The target is a HicB family protein from Methylobacterium, possibly a single domain of it: MRVRDYHVEVDRAPPEEGGYLIATVPDLPGCTSDGDDWASVEANVADAIDTWIAAARRLGRPVPPPAAIVEKRA

The starting design is a 93-residue minibinder: SREFLRAIREKAGELEGFKDRVDNEQYKQILRVVKRIAFEPETDQQLETLFLELAVATRALERVVEATGDEKLAAILKIAIEAVDITQAELLQ

Co-folded model of the target and the binder:
């Protein structure tokens, strides 16, 4: 999954915990979200990314760019 | 600073008070992160990462409160926002 140009890893919680989807953004440490289905988790992680970036900018910190997978393997 | 640690530890204690009254994943994440901010970071970078994690988790709780109208989660959200503000102020010093 790719949202806001970032790679997003999506896992599913165990059924006993509700089986919801969990999204993490490896390039933005601490940027996670969840949702009940694919559409909701995509929307939620977009908002999480926007929140993370706004918070980083309030601190005056650089925002890590999305990983350039092809360039890294050259 | 010592004033920062006193303030954030107060918020951790206020959040802890909901532990036996609330079974919510966003609350559990917020409590865990605020306690880590209060007791664990040794570097500004560690504090910054925890702040960003707290900001994202607080936004996630806000969405749940908007969707449910849960009064206990709304009270937790207010405390979480205060913890965000306290931590941001420390990072900007």
């Amino acid at each position: 999954m790719r949202v806001r140009d970032y790679h997003v890893e999506v896992d599913r919680a165990p059924p006993e915990e509700g089986g919801y989807l969990i999204a993490t953004v490896p390039d933005l440490p601490g940027c996670t979200s969840d949702g009940d289905d694919w559409a909701s988790v995509e929307a939620n992680v977009a908002d999480a990314i926007d929140t993370w970036i706004a918070a980083a900018r309030r601190l005056g910190r650089p925002v890590p760019p999305p990983a350039a997978i092809v360039e890294k393997r050259a | 600073s010592r004033e920062f640690l006193r303030a954030i530890r107060e918020k951790a204690g206020e959040l802890e008070g909901f532990k036996d009254r609330v079974d919510n994943e966003q609350y559990k994440q917020i409590l865990r992160v605020v306690k880590r901010i209060a007791f664990e970071p040794e570097t500004d970078q560690q504090l910054e990462t925890l702040f960003l994690e707290l900001a994202v988790a607080t936004r996630a709780l806000e969405r749940v409160v908007e969707a449910t109208g849960d009064e206990k989660l709304a009270a937790i959200l207010k405390i979480a926002i205060e913890a965000v503000d306290i931590t941001q102020a420390e990072l900007l010093q």

The site centres on a target helix that presents nonpolar Ala48, Trp52, Ala55, Ala56 and Leu59, bordered by charged Asp47, Arg58 and Arg61, with a loop around Gly30 alongside. The binder lays its third helix across this surface and reaches the edge with its fourth. All structures and binding effects described here are computed predictions, not measurements.

What happens when V56R puts arginine in the binder's third helix? Predicted affinity is far lower. Binder Val56 nestles against target Cys31, Ala48 and Trp52, whereas the mutant cannot be placed reliably on the target. A long, charged side chain probably fits poorly in this nonpolar space.

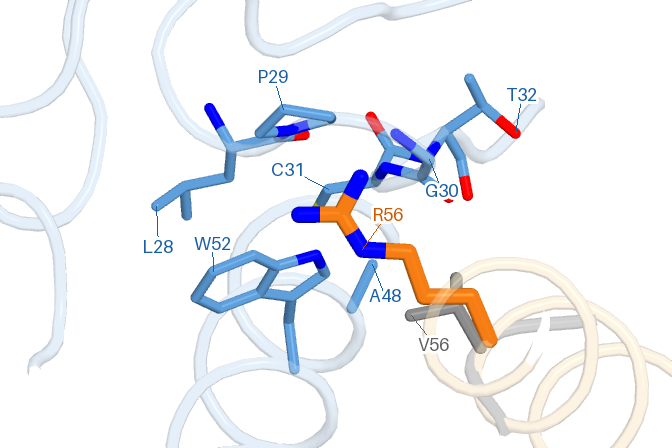
V56R is overlaid on the earlier pose, with the old side chain gray, the new one orange and target residues, including Cys31, Ala48 and Trp52, blue. Here and below, any dashes link polar atoms that lie close in one sampled model; some don't hold up in repeat predictions, and the text doesn't count them.

And the shorter side chain of V56N? This edit is also expected to reduce affinity greatly, and no dependable binding arrangement emerges. Asparagine is much nearer valine in size, suggesting that polarity or shape matters as well as bulk.

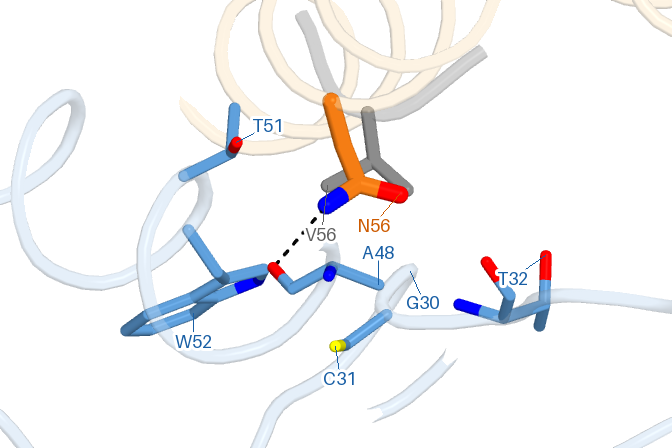
V56N is shown with target Cys31, Ala48, Thr51 and Trp52.

What does F51Q do, earlier in the same helix? It is predicted to impair binding severely. Binder Phe51 lies against target Ala55 and Leu59. Glutamine keeps the Leu59 contact and hydrogen-bonds to target Arg61, but the binder shifts: its second helix gains contacts while its fourth loses packing against target Arg58 and Leu59. The new interactions apparently cannot replace an aromatic ring on a nonpolar patch.

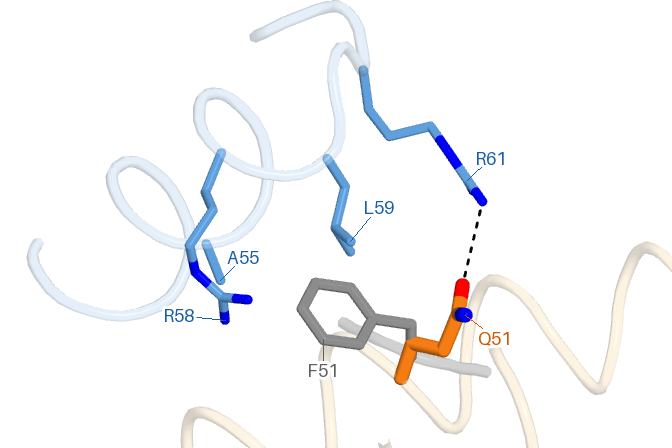
F51Q appears beside target Ala55, Arg58, Leu59 and Arg61.

How does E53H fare? By the model, this mutant is far less likely to bind. Binder Glu53 rests on the target loop at Gly30, and with histidine the complex has no trustworthy geometry. A rigid ring may suit that spot poorly, or the negative charge may matter; the contact alone cannot tell us which.

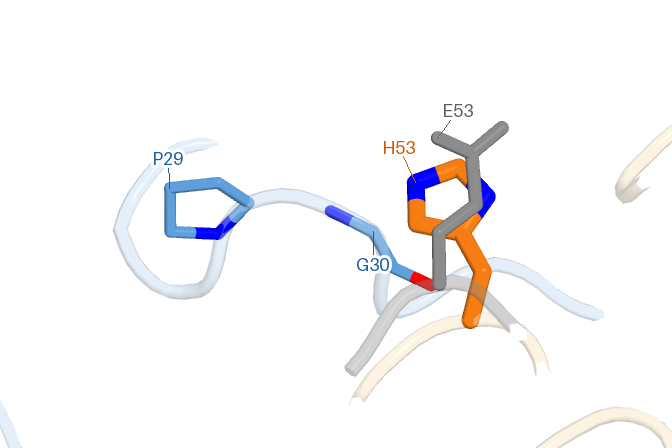
E53H is drawn next to target Pro29 and Gly30.

What about V56T, which swaps one methyl group for a hydroxyl? Predicted affinity falls sharply, so the starting design remains the current lead. Threonine still touches target Ala48 but loses Cys31 and Trp52. Since its shape is nearly valine's, the simplest reading of the arginine, asparagine and threonine mutants is that this position needs a nonpolar side chain.

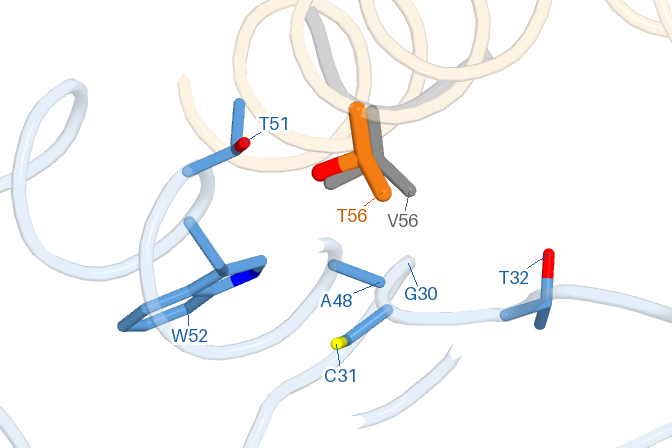
V56T sits among target Cys31, Ala48, Thr51 and Trp52.

What follows from reversing a charge in the second helix with E25R? It is predicted to improve binding, and this mutant becomes the current lead. Binder Glu25 has no lasting partner, whereas arginine lies along target Tyr20, Asp34 and Gly35 and forms salt bridges with Asp34 and Asp36. Complementing this acidic patch plausibly explains the gain. Nearby, binder Asn24 picks up a hydrogen bond to the backbone of target Glu17, although binder Asp23 comes close to the like-charged target Asp36.

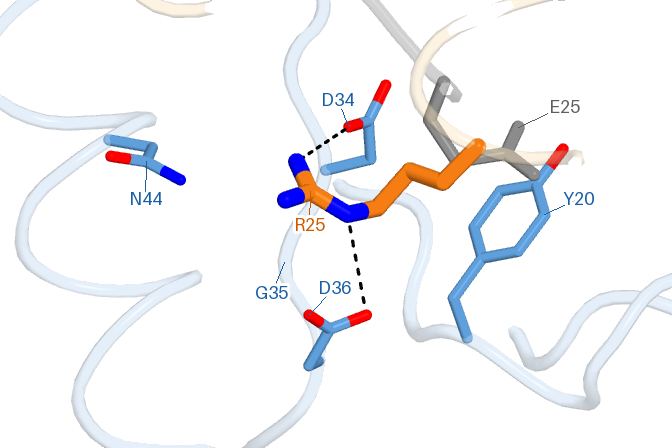
E25R is shown with target Tyr20, Asp34, Gly35 and Asp36, the old binder overlaid on the new pose.

With Arg25 carried forward, what does I81Q do in the fourth helix? Predicted affinity is about the same, and the edit is left behind. Neither isoleucine nor glutamine engages the target consistently, which may be why the added polarity makes little difference.

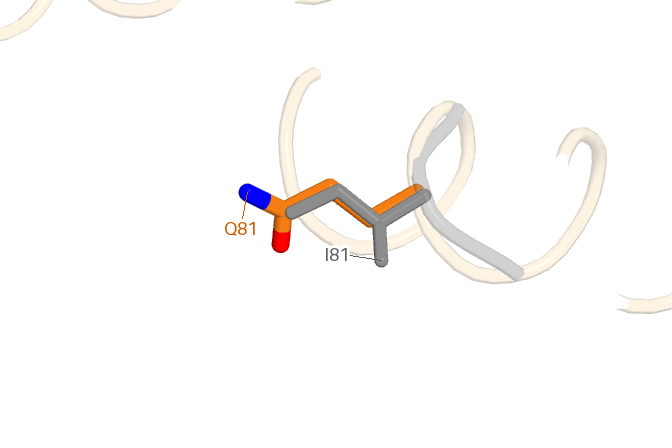
I81Q is shown with no target residue near enough to draw.

Does lengthening an acid in the third helix, D44E, change anything? Expected affinity hardly moves, so the current lead stays. Binder Asp44 has no regular contact, and glutamate only grazes target Arg61, forming no salt bridge despite the opposite charges.

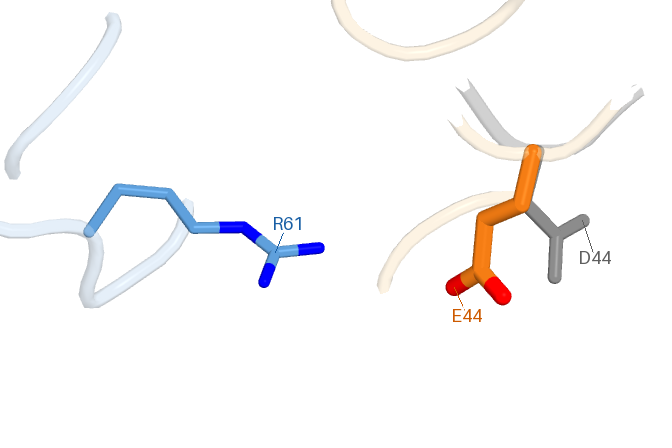
D44E appears with target Arg61.

What if K28F puts an aromatic ring on the second helix? The edit is expected to reduce affinity and is dropped. Binder Lys28 just brushes target Tyr20, while phenylalanine presses against both Tyr20 and Glu17. Elsewhere, packing is reshuffled, with gains for binder Leu52, Arg59 and Leu92 and losses for Gln88 and Leu91. Removing a positive charge near target Glu17 may cost more than the ring supplies.

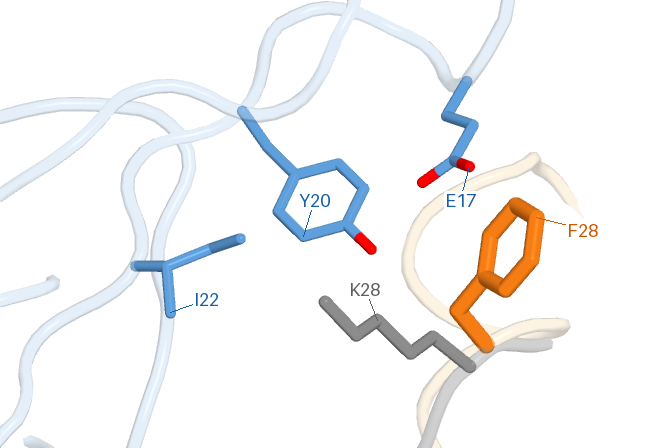
K28F is drawn with target Glu17, Tyr20 and Ile22.

How does the third helix respond to A55T? Predicted binding is essentially unchanged, and the edit is not kept. The binder's Ala55 lightly touches the target's Thr51 and Ala55. Threonine sits more firmly against the latter, and binder Arg59 gains contact with target Thr51, without evident benefit.

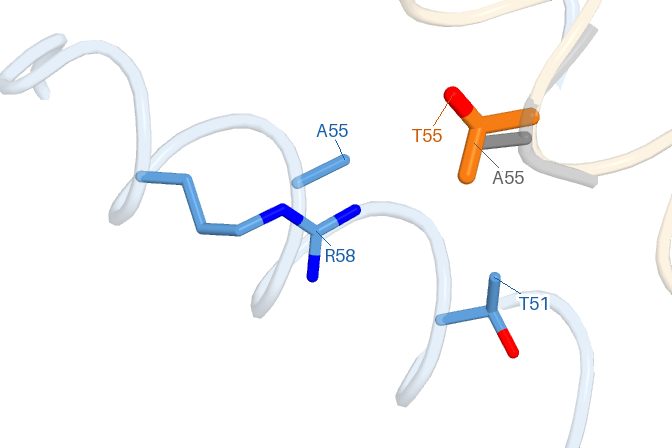
A55T faces target Thr51, Ala55 and Arg58.

What comes of shortening an acid in that helix with E48D? Predicted affinity is lower, so glutamate stays. Binder Glu48 both lies against target Arg61 and forms a salt bridge with it. Aspartate retains the bridge but loses the packing, suggesting that the extra methylene matters. A new salt bridge from binder Lys28 to target Glu17 does not appear to compensate.

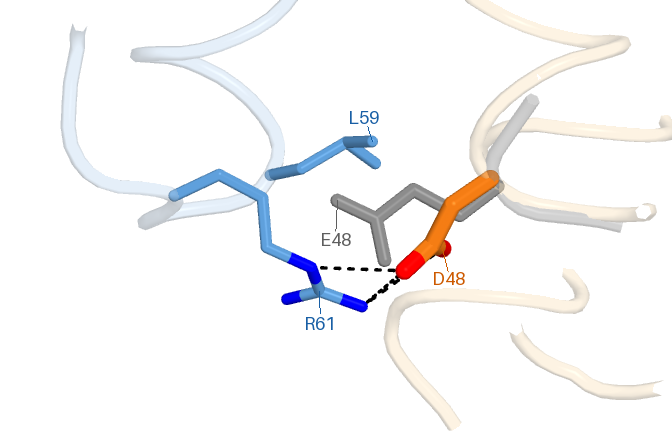
E48D is shown beside target Leu59 and Arg61.

And R63S, further along the helix? The model finds this mutant about as likely to bind as the current lead, which stands. Binder Arg63 forms a salt bridge with target Asp47, while serine has no stable partner. That bridge seems dispensable, perhaps because binder Arg59 is also near the same aspartate.

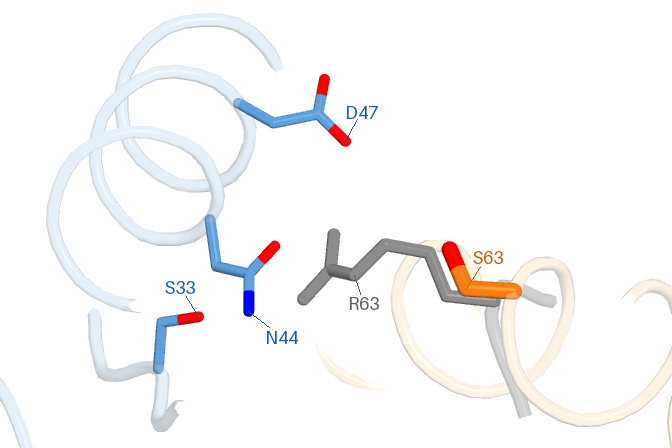
R63S appears with target Ser33, Asn44 and Asp47.

What does a more hydrophobic fourth helix, through T87I, bring? Expected affinity stays level, and threonine is retained. Neither side chain makes lasting contact with the target. The salt bridge between binder Lys28 and target Glu17 appears here too, with no clear effect.

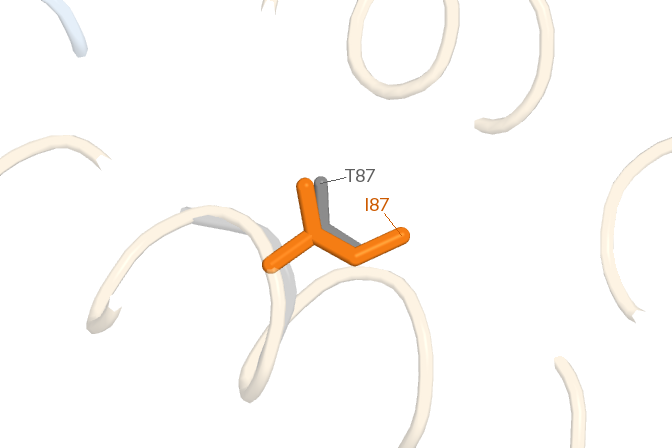
T87I is drawn without target residues, as none lies close enough.

How does A55V compare with the current lead? Predicted affinity is much the same, so alanine remains. Like threonine, valine turns a glancing touch into packing against the target's Ala55. This binder position seems to accept small side chains of either polarity, unlike its neighbour Val56.

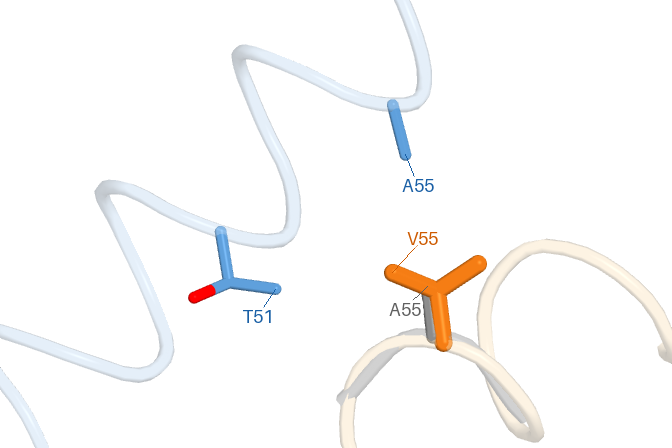
A55V is shown opposite target Thr51 and Ala55.

What happens when N24I removes an amide from a binder loop? Modelled binding changes little, and the edit is set aside. Isoleucine keeps Asn24's packing against target Glu17 but loses its hydrogen bond. Meanwhile, binder Arg25 hydrogen-bonds to the backbone of target Asp34, and binder Lys28 pairs with target Glu17, so gains and losses may balance.

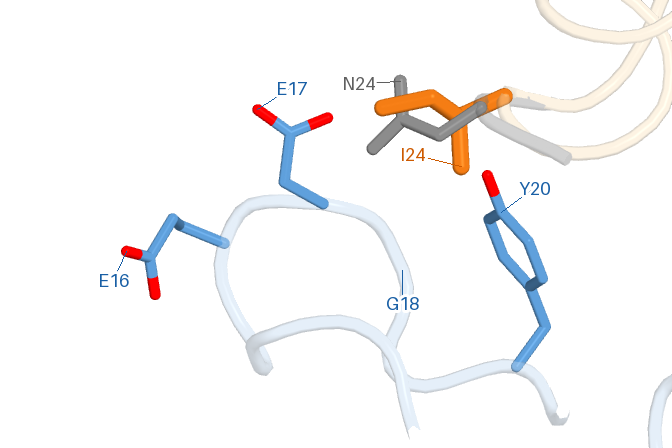
N24I lies near target Glu16, Glu17, Gly18 and Tyr20.

What about E42L, in the loop before the third helix? It is predicted to improve binding greatly, and the mutant becomes the current lead. Neither glutamate nor leucine holds a contact with the target. Elsewhere, binder Thr49 now meets target Pro29, and binder Val56 and Arg59 meet target Thr51. Binder Asp23 no longer sits close to target Asp36, and binder Asn24 lets go of target Glu17. Leucine may alter the loop and thereby how the helices settle, but no direct contact explains the result.

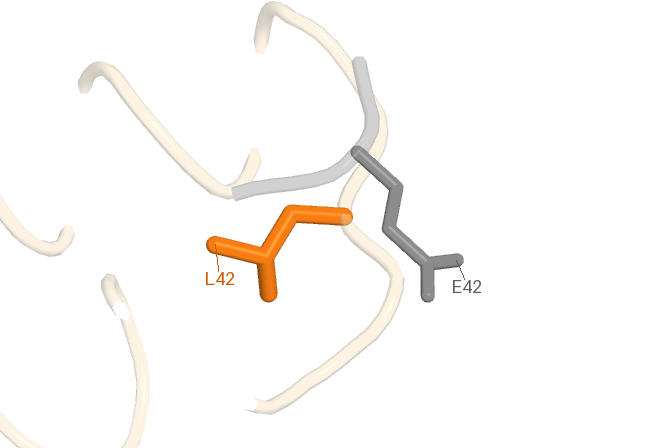
E42L is shown with no target residue within drawing range.

The best design overall carries E25R/E42L, and its predicted affinity is far higher than that of the start: SREFLRAIREKAGELEGFKDRVDNRQYKQILRVVKRIAFEPLTDQQLETLFLELAVATRALERVVEATGDEKLAAILKIAIEAVDITQAELLQ

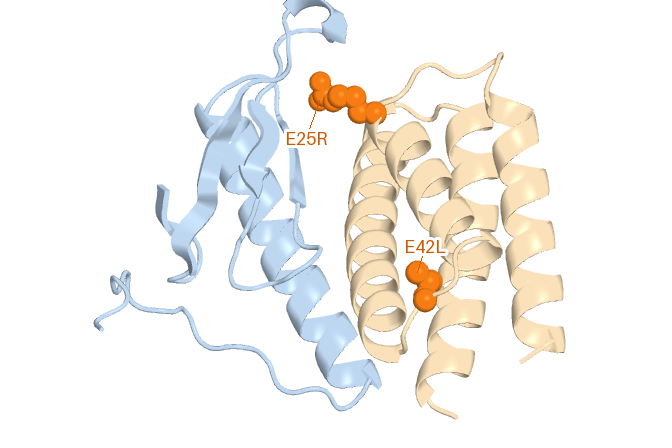
The final complex shows the target in pale blue, the binder in pale orange and the E25R/E42L side chains as orange spheres.

So what does this target want from a binder? The predictions favor a nonpolar core on the third helix. In the confidently modelled final interface, binder Phe51 covers target Ala55 and Leu59, binder Leu52 meets target Trp52, Ala55 and Ala56, and binder Val56 fits against target Ala48, Thr51 and Trp52. Binder Leu91 and Leu92 add contact with target Leu59, though they, like Leu52, are untested by edits.

Around that core, the predictions favor arginine at binder position 25 for target Asp34 and Asp36, glutamate's full length at 48 for target Arg61, and leucine over glutamate at 42, probably for indirect reasons. They disfavor polar or charged replacements for binder Val56, glutamine at 51, histidine in place of Glu53 and phenylalanine in place of Lys28. Binder positions 24, 44, 55, 63, 81 and 87 tolerate the edits tried, with little predicted change in binding.